The target was the LexA repressor DNA-binding domain-containing protein from Lederbergia galactosidilytica.

Target sequence: MNRSNQGAFKTRNLSWRQKEIILAIKEYVEDNGYPPSYRELTNLVGLKSVSTLAGHLDRLKAKGYVSFMPGLPRTLSLNKEINVE

Starting antibody Fv, numbered sequentially along each chain: VH: DVQLQESGPSLVKPSQTLSLTCSVTGDSSTVNYVSWIRKFPGNRLEYMGFVFLKRYTAYNPSLKSRISITRDTSKNQYYLDLNSVTTEDTATYYCANRDGDYWGQGTLVTVSA VL: DIVLTQSPATLSVTPGNSVSLSCRASQSVDDHLHWYQQKSHESPRLLIKYASERASGIPSRFSGSGSGTDFTLSINSVETEDFGMYFCQQDYTILSTFGGGTKLEIK

In silico complex, binder last:
């Protein structure tokens, strides 16, 4: 199977909201040298609640895009790159 | 609560650049994604594009390289630049947040010789 | 591009009657379909998000249904303040698109 089929499948499994979350983590880390808190990330992406964000992060973790240590602040890390262009 | 407000010229001549500002006030730290949308005289809405965070943008292909959307985080302002306008660009221009629950009041821009 | 086709283009109704407005997407947008109302000289107002969730402050006479490609906005017992334009919008893709609109007018 060529690269386009594998990449397209992985890309199609993320909602644009989830891609926005990944981009916000990436930019925050580039600017600050450490990952955002859940509250900060919720505000950056304009979500109404941390609970909604946490749901997205759980799905992103299940898909292998992020890692984090439950209950510990600022432990988000990005495991995979995405193409949003 | 968040408020958005468009500002800029109401009249622009053909071939010039249309430049508009969206000012965000209130709880502005929650607004990091601003879209520009325009409504043509026939009540058709066109999504023009967005800027997200500091540097992520996407633009409607119909506007090609004529459009630029930028942001000044220190001023809580977002900018629309549309180059080489024609009378077909006459519209009411809006800025809105990501989810569309906050819109500016809109500004009518007429392109006329 | 995902094209959203709204029908009918114009809908004439006597206040008190109920109506349904259609939005069809050229490809699946899952539940990422939102409805706006725009009255003359006003900004668009978000009515329904994610196909069926009423936005804050929206009266219960407005409801939405559908998923994938076929979506419906229903207005039960139309009131005089409901006349105006109605647009569907998808944000499933990186660039959002709007439907062509349905004008709701008094019969």

All structures and changes in binding described here were predicted by computation, and none was checked by experiment.

## Mutant 1

The first mutant carried heavy-chain p.Ser29Asn/p.Lys54Met. Ser29, in CDR-H1, had only grazed target Asn43. Lys54, in CDR-H2, had packed against target Glu27, hydrogen-bonded to it through the backbone and formed a salt bridge with target Asp31.

The pair was predicted to destabilize the complex greatly, and no reliable pose emerged. Methionine cannot form a salt bridge, which may have mattered beside these acidic residues, but the two edits were not tested separately.

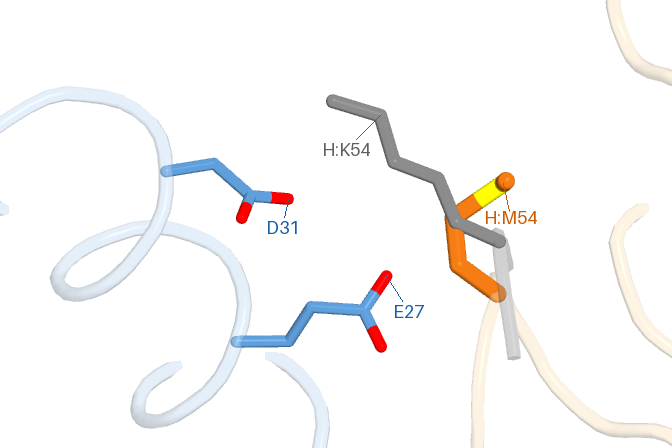
Heavy-chain p.Lys54Met near target Glu27 and Asp31, with the old side chain gray, the new one orange and target residues blue. Throughout, dashed lines are the polar contacts of just the one model drawn; only those that persist from model to model count as bonds in the text.

## Mutant 2

Heavy-chain p.Arg98Lys altered CDR-H3, where the arginine had made a salt bridge with target Glu20 and lain against target Arg17 despite their like charges.

The modelled interaction became far weaker, with no dependable placement of the antibody. Lysine retained the charge, so the reach and flat, hydrogen-bonding guanidinium group of arginine probably mattered too.

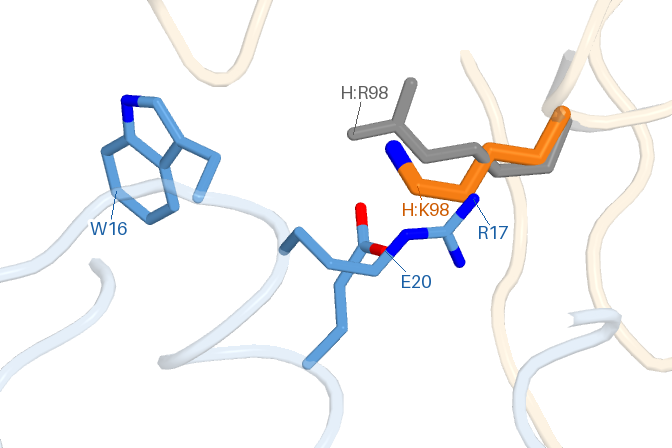
Heavy-chain p.Arg98Lys, laid onto the earlier design's pose, with target Trp16, Arg17 and Glu20.

## Mutant 3

Light-chain p.Glu53Thr/p.Ile94Ser changed Glu53 in CDR-L2, which had no lasting target contact, and Ile94 in CDR-L3, which had packed on target Trp16.

Together the edits were expected to enhance affinity, and this mutant became the current lead. Thr53 remained out of contact, Ser94 still touched Trp16, and light-chain Tyr92 gained a backbone-to-backbone hydrogen bond with that tryptophan. The loop may have settled differently against the target, although neither edit could be credited alone.

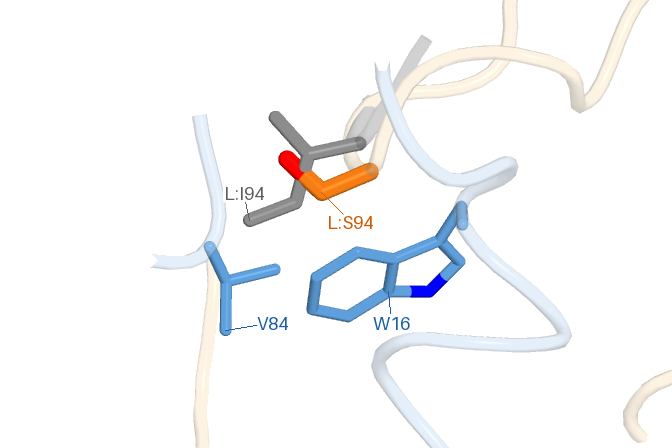
Light-chain p.Ile94Ser with target Trp16 and Val84.

## Mutant 4

Heavy-chain p.Arg98His replaced the arginine that, in the current lead, packed on target Arg17 and Glu20 and paired with the charge of the latter.

A large reduction in affinity was predicted, and the binding geometry was left uncertain. Histidine is shorter and mostly neutral at physiological pH, so it probably could not sustain the salt bridge.

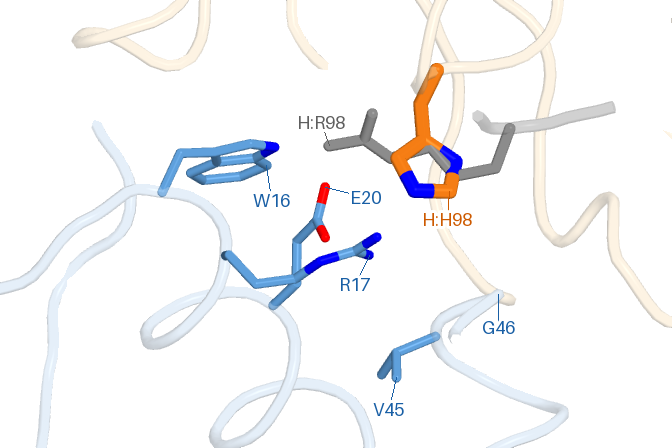
Heavy-chain p.Arg98His with target Trp16, Arg17, Glu20, Val45 and Gly46.

## Mutant 5

Heavy-chain p.Phe52Leu was combined with light-chain p.Thr93Tyr. Phe52, in CDR-H2, had rested on target Glu20, while Thr93, in CDR-L3, had brushed target Trp16.

This combination was predicted to destabilize the complex severely and yielded no trustworthy pose. Losing a flat aromatic face, adding bulk near Trp16, or both could have been responsible.

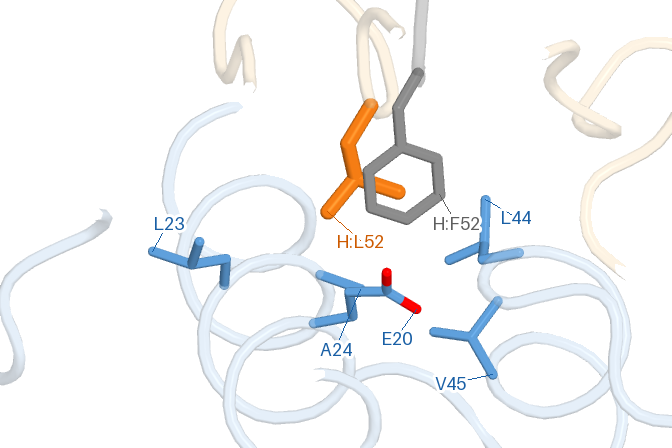
Heavy-chain p.Phe52Leu with target Glu20, Leu23, Ala24, Leu44 and Val45.

## Mutant 6

Light-chain p.Ser94Trp put a large indole in place of the serine touching target Trp16.

Predicted affinity was essentially unchanged, and the current lead stayed. Trp94 packed on target Trp16, Leu23 and Val84, while heavy-chain Asn32 and Tyr56 gained hydrogen bonds to the backbones of target Asn43 and Leu23, respectively. However, heavy-chain Phe50 lost its packing on Trp16, and the bond from light-chain Tyr92 to Trp16 no longer joined backbone to backbone. Gains and losses apparently cancelled.

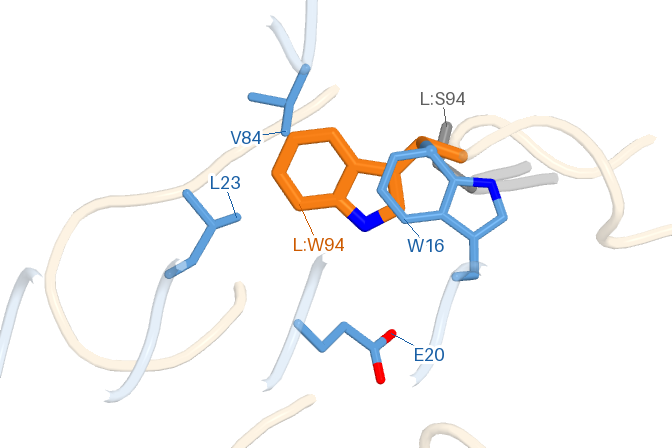
Light-chain p.Ser94Trp with target Trp16, Glu20, Leu23 and Val84.

## Mutant 7

Heavy-chain p.Arg98Tyr substituted an aromatic ring for the side chain that lay against target Arg17 and salt-bridged target Glu20.

Again the modelled interaction was much weaker, and no credible pose was found. With lysine, histidine and tyrosine all faring poorly, the site seemed to require arginine's combination of charge, length and shape.

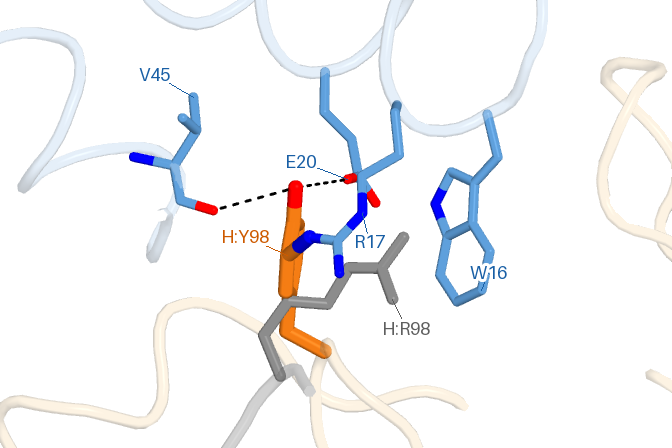
Heavy-chain p.Arg98Tyr with target Trp16, Arg17, Glu20 and Val45.

## Mutant 8

Heavy-chain p.Ala58Gly removed a methyl group from a CDR-H2 position with no persistent target contact.

The edit was predicted to stabilize the complex and was carried into the current lead. Gly58 made no steady contact either, so the contacts did not explain the gain. Added backbone freedom might have helped the loop fit.

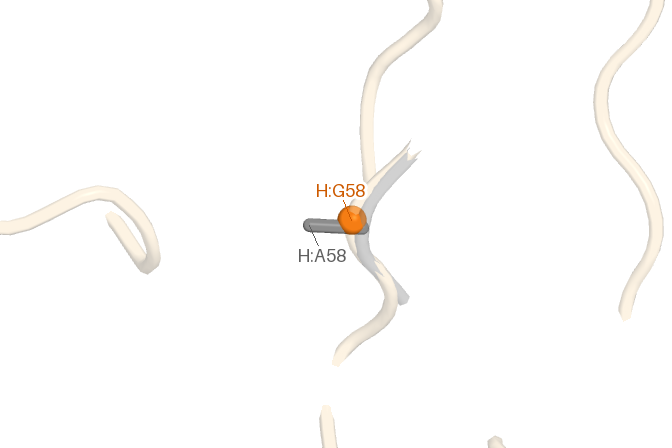
Heavy-chain p.Ala58Gly, with no target residue close enough to be drawn.

## Mutant 9

This mutant paired heavy-chain p.Thr57Lys with light-chain p.Tyr92Leu. Thr57, in CDR-H2, had no stable target contact. Tyr92, in CDR-L3, had packed on target Ser15 and shared a main-chain hydrogen bond with target Trp16.

The modelled interaction grew stronger, and both edits were kept. Lys57 did not engage the target, and Leu92 preserved the tyrosine's contacts, which suggested that the ring was dispensable. In the heavy chain, Asn32 gained a hydrogen bond to the backbone of target Leu44, Tyr33 gained packing on Trp16, and the Arg55 backbone bonded to target Glu27. The benefit may have been indirect and could not be assigned to either edit.

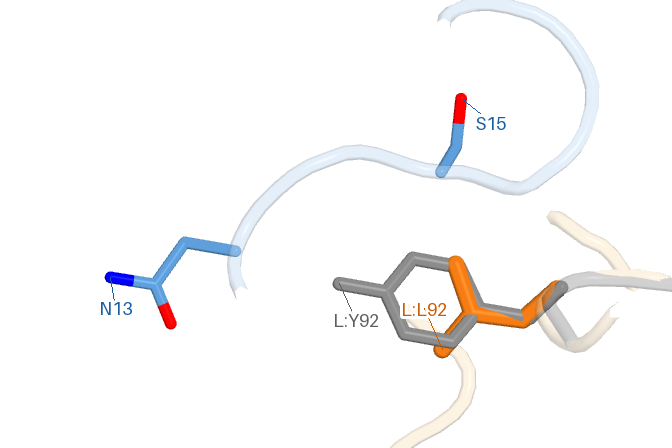
Light-chain p.Tyr92Leu with target Asn13 and Ser15.

## Mutant 10

Heavy-chain p.Thr30Tyr enlarged a CDR-H1 residue that had only skimmed target Asn43 and Gly46.

Affinity was expected to stay about the same, and the edit was not retained. Tyr30 packed on Asn43, but heavy-chain Asn32 lost its hydrogen bond to the target Leu44 backbone, perhaps an even trade.

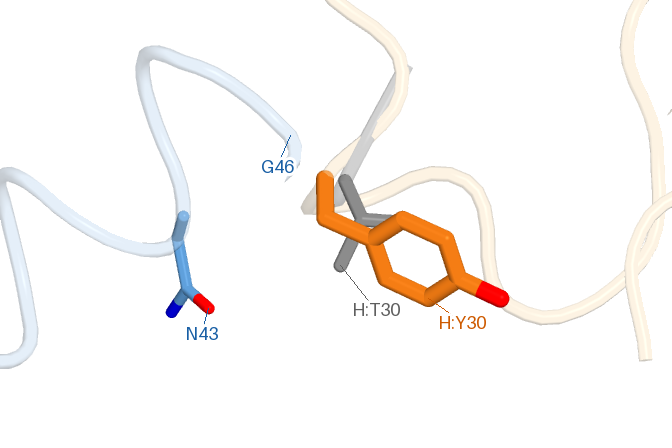
Heavy-chain p.Thr30Tyr with target Asn43 and Gly46.

## Mutant 11

Heavy-chain p.Thr30Gln placed a flexible amide at the same position, where threonine made glancing contact with target Asn43 and Gly46.

The predicted stability of the complex hardly moved, so Thr30 remained. Gln30 hydrogen-bonded to Asn43, but such a bond at the rim of an interface may do little more than replace one to water.

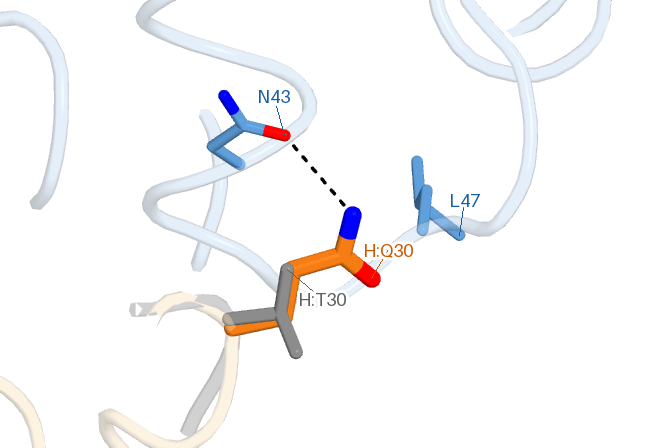
Heavy-chain p.Thr30Gln with target Asn43 and Leu47.

## Mutant 12

Heavy-chain p.Tyr56Trp changed a CDR-H2 ring that had packed on target Leu23 and Glu27 and hydrogen-bonded to the Leu23 backbone.

The modelled interaction was about as strong as before, leaving the current lead in place. Trp56 kept the backbone bond, packed on target Leu23 and Lys26, and hydrogen-bonded to Glu27, while heavy-chain Phe52 gained contact with target Ala24. Tyrosine may already have supplied the useful packing on this helix.

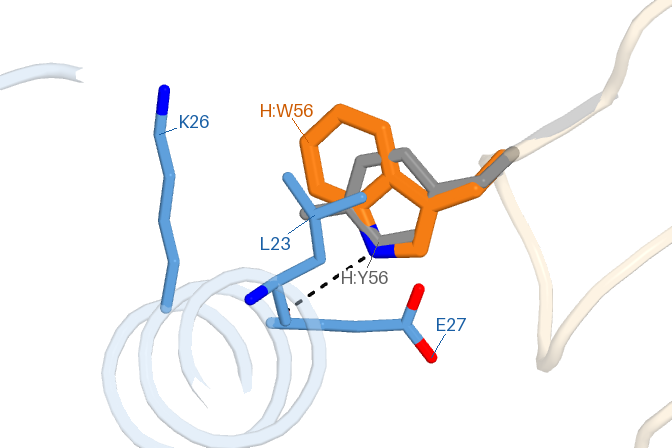
Heavy-chain p.Tyr56Trp with target Leu23, Lys26 and Glu27.

## Mutant 13

Light-chain p.Thr93Gly removed a CDR-L3 side chain that made only marginal contact with target Trp16.

The edit was expected to reduce affinity and was dropped. Gly93 still grazed Trp16, but heavy-chain Tyr33 lost its packing on that residue, and light-chain Leu92 no longer packed on target Ser15. Threonine had probably helped hold the loop in shape, a role that flexible glycine would fill poorly.

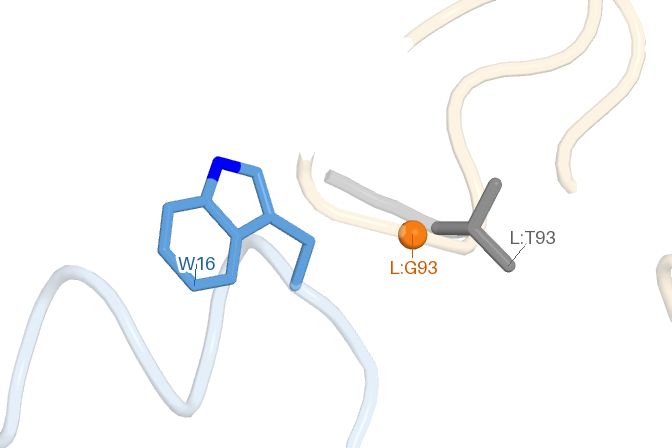
Light-chain p.Thr93Gly with target Trp16.

## Mutant 14

Heavy-chain p.Phe52Ser exchanged the ring lying on target Glu20 and Val45 for a small polar side chain.

Marked destabilization of the complex was predicted. Ser52 hydrogen-bonded to Glu20, but the pose shifted. Although heavy-chain Leu53 gained contact with target Leu23, heavy-chain Asn32 lost its bond to the target Leu44 backbone, and heavy-chain Tyr33 lost both its bond to target Trp16 and its packing on Glu20. The phenyl ring appeared to seat the surrounding interface, a reading consistent with mutant 5.

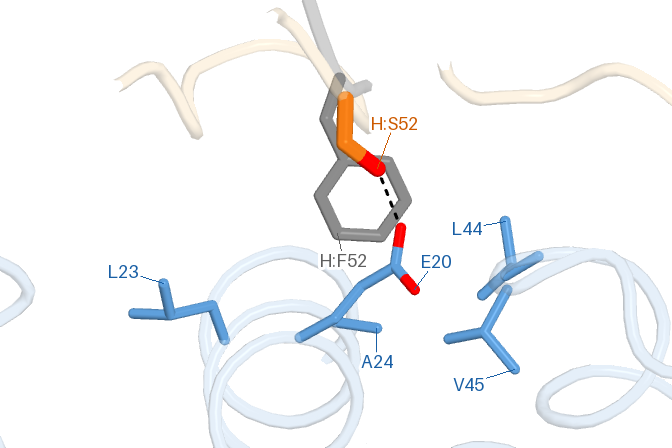
Heavy-chain p.Phe52Ser with target Glu20, Leu23, Ala24, Leu44 and Val45.

## Mutant 15

Heavy-chain p.Tyr33Val shortened a CDR-H1 residue that had hydrogen-bonded to target Trp16 and packed on both Trp16 and Glu20.

The modelled interaction weakened sharply. Val33 scarcely reached Glu20, the antibody moved, and heavy-chain Tyr56 lost its bond to the target Leu23 backbone. Valine presumably lacked the reach and hydroxyl group needed to span this part of the helix.

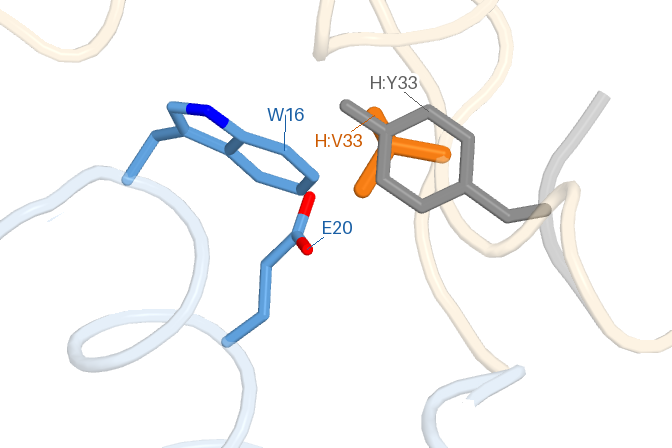
Heavy-chain p.Tyr33Val with target Trp16 and Glu20.

## Mutant 16

Light-chain p.Ser96Phe introduced an aromatic ring in CDR-L3, where serine had made no consistent target contact.

This edit was expected to enhance affinity and joined the current lead. Phe96 packed on target Trp16 with no loss of contacts elsewhere. It probably filled unused space and buried more of the hydrophobic indole.

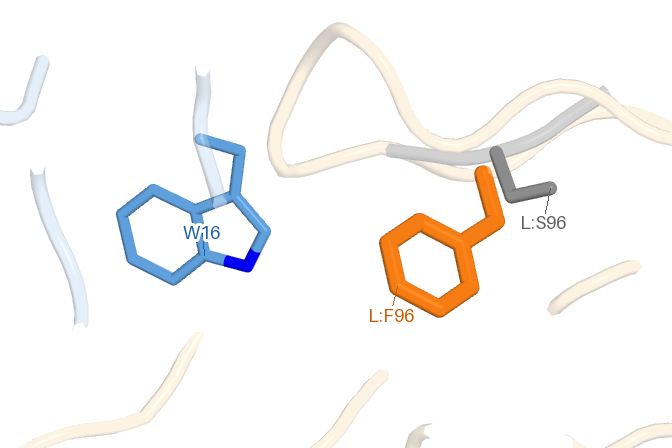
Light-chain p.Ser96Phe with target Trp16.

## Mutant 17

Heavy-chain p.Tyr56Phe was made together with light-chain p.Asp30Asn. Tyr56 had packed on target Leu23 and Glu27 and bonded to the Leu23 backbone, whereas Asp30, in CDR-L1, had no regular target contact.

No appreciable change in affinity was predicted, and neither edit was kept. Phe56 retained the packing without the hydrogen bond, and Asn30 stayed out of contact. Unless the edits offset each other, the hydroxyl contributed little.

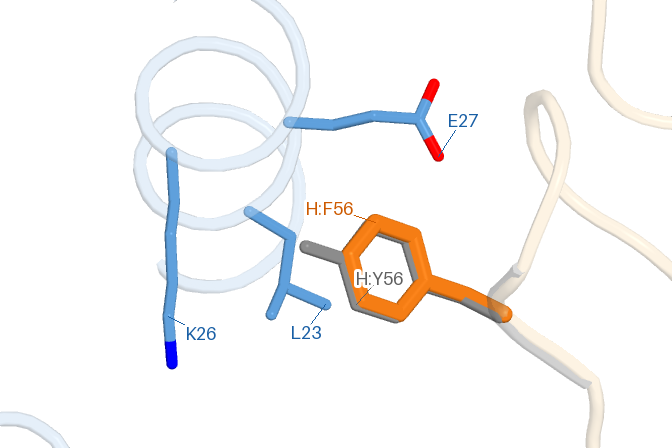
Heavy-chain p.Tyr56Phe with target Leu23, Lys26 and Glu27.

## The final design

Mutant 16 was the best design overall, carrying heavy-chain p.Thr57Lys/p.Ala58Gly and light-chain p.Glu53Thr/p.Tyr92Leu/p.Ile94Ser/p.Ser96Phe. Its interface was modelled with confidence, and its predicted affinity was far higher than that of the starting antibody.

Final sequence: VH: DVQLQESGPSLVKPSQTLSLTCSVTGDSSTVNYVSWIRKFPGNRLEYMGFVFLKRYKGYNPSLKSRISITRDTSKNQYYLDLNSVTTEDTATYYCANRDGDYWGQGTLVTVSA VL: DIVLTQSPATLSVTPGNSVSLSCRASQSVDDHLHWYQQKSHESPRLLIKYASTRASGIPSRFSGSGSGTDFTLSINSVETEDFGMYFCQQDLTSLFTFGGGTKLEIK

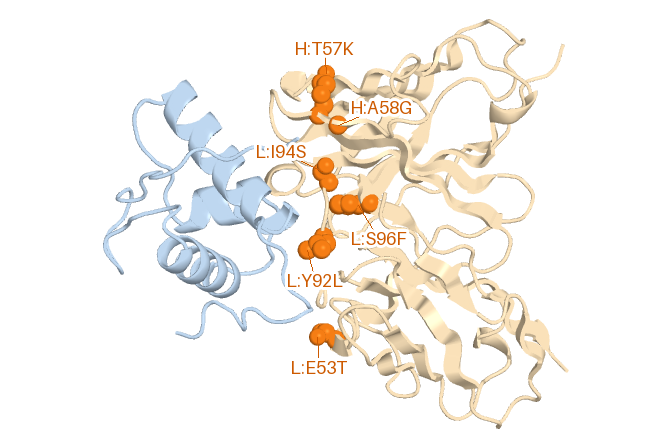
The final complex, with the target pale blue, the antibody pale orange and side chains that differ from the start as orange spheres.

## What the predictions favored

The predictions favored surrounding target Trp16 with aromatic rings, from heavy-chain Tyr33 and Phe50 and light-chain Phe96, alongside a main-chain hydrogen bond from light-chain Leu92. At target Glu20 they favored arginine at heavy-chain 98, flanked by the rings of heavy-chain Tyr33 and Phe52. Heavy-chain 56 accommodated each aromatic residue tried against target Leu23, and heavy-chain Asn32 and Leu53 packed on target Leu44.

Complementary charges completed the modelled interface. Heavy-chain Lys54 and Arg55 faced the acidic patch of target Glu27, Glu30 and Asp31, while heavy-chain Asp99 and Asp101 paired with target Arg17 and Lys48, respectively. None of these was tested alone.

The changes to avoid were replacing heavy-chain Arg98, even with lysine, removing the rings at heavy-chain 33 or 52, and putting glycine at light-chain 93. Extra contacts at heavy-chain 30 or 56 or light-chain 94 brought no clear predicted gain. The favored designs preserved the heavy-chain anchors while adjusting the residues around them and extending the packing on target Trp16.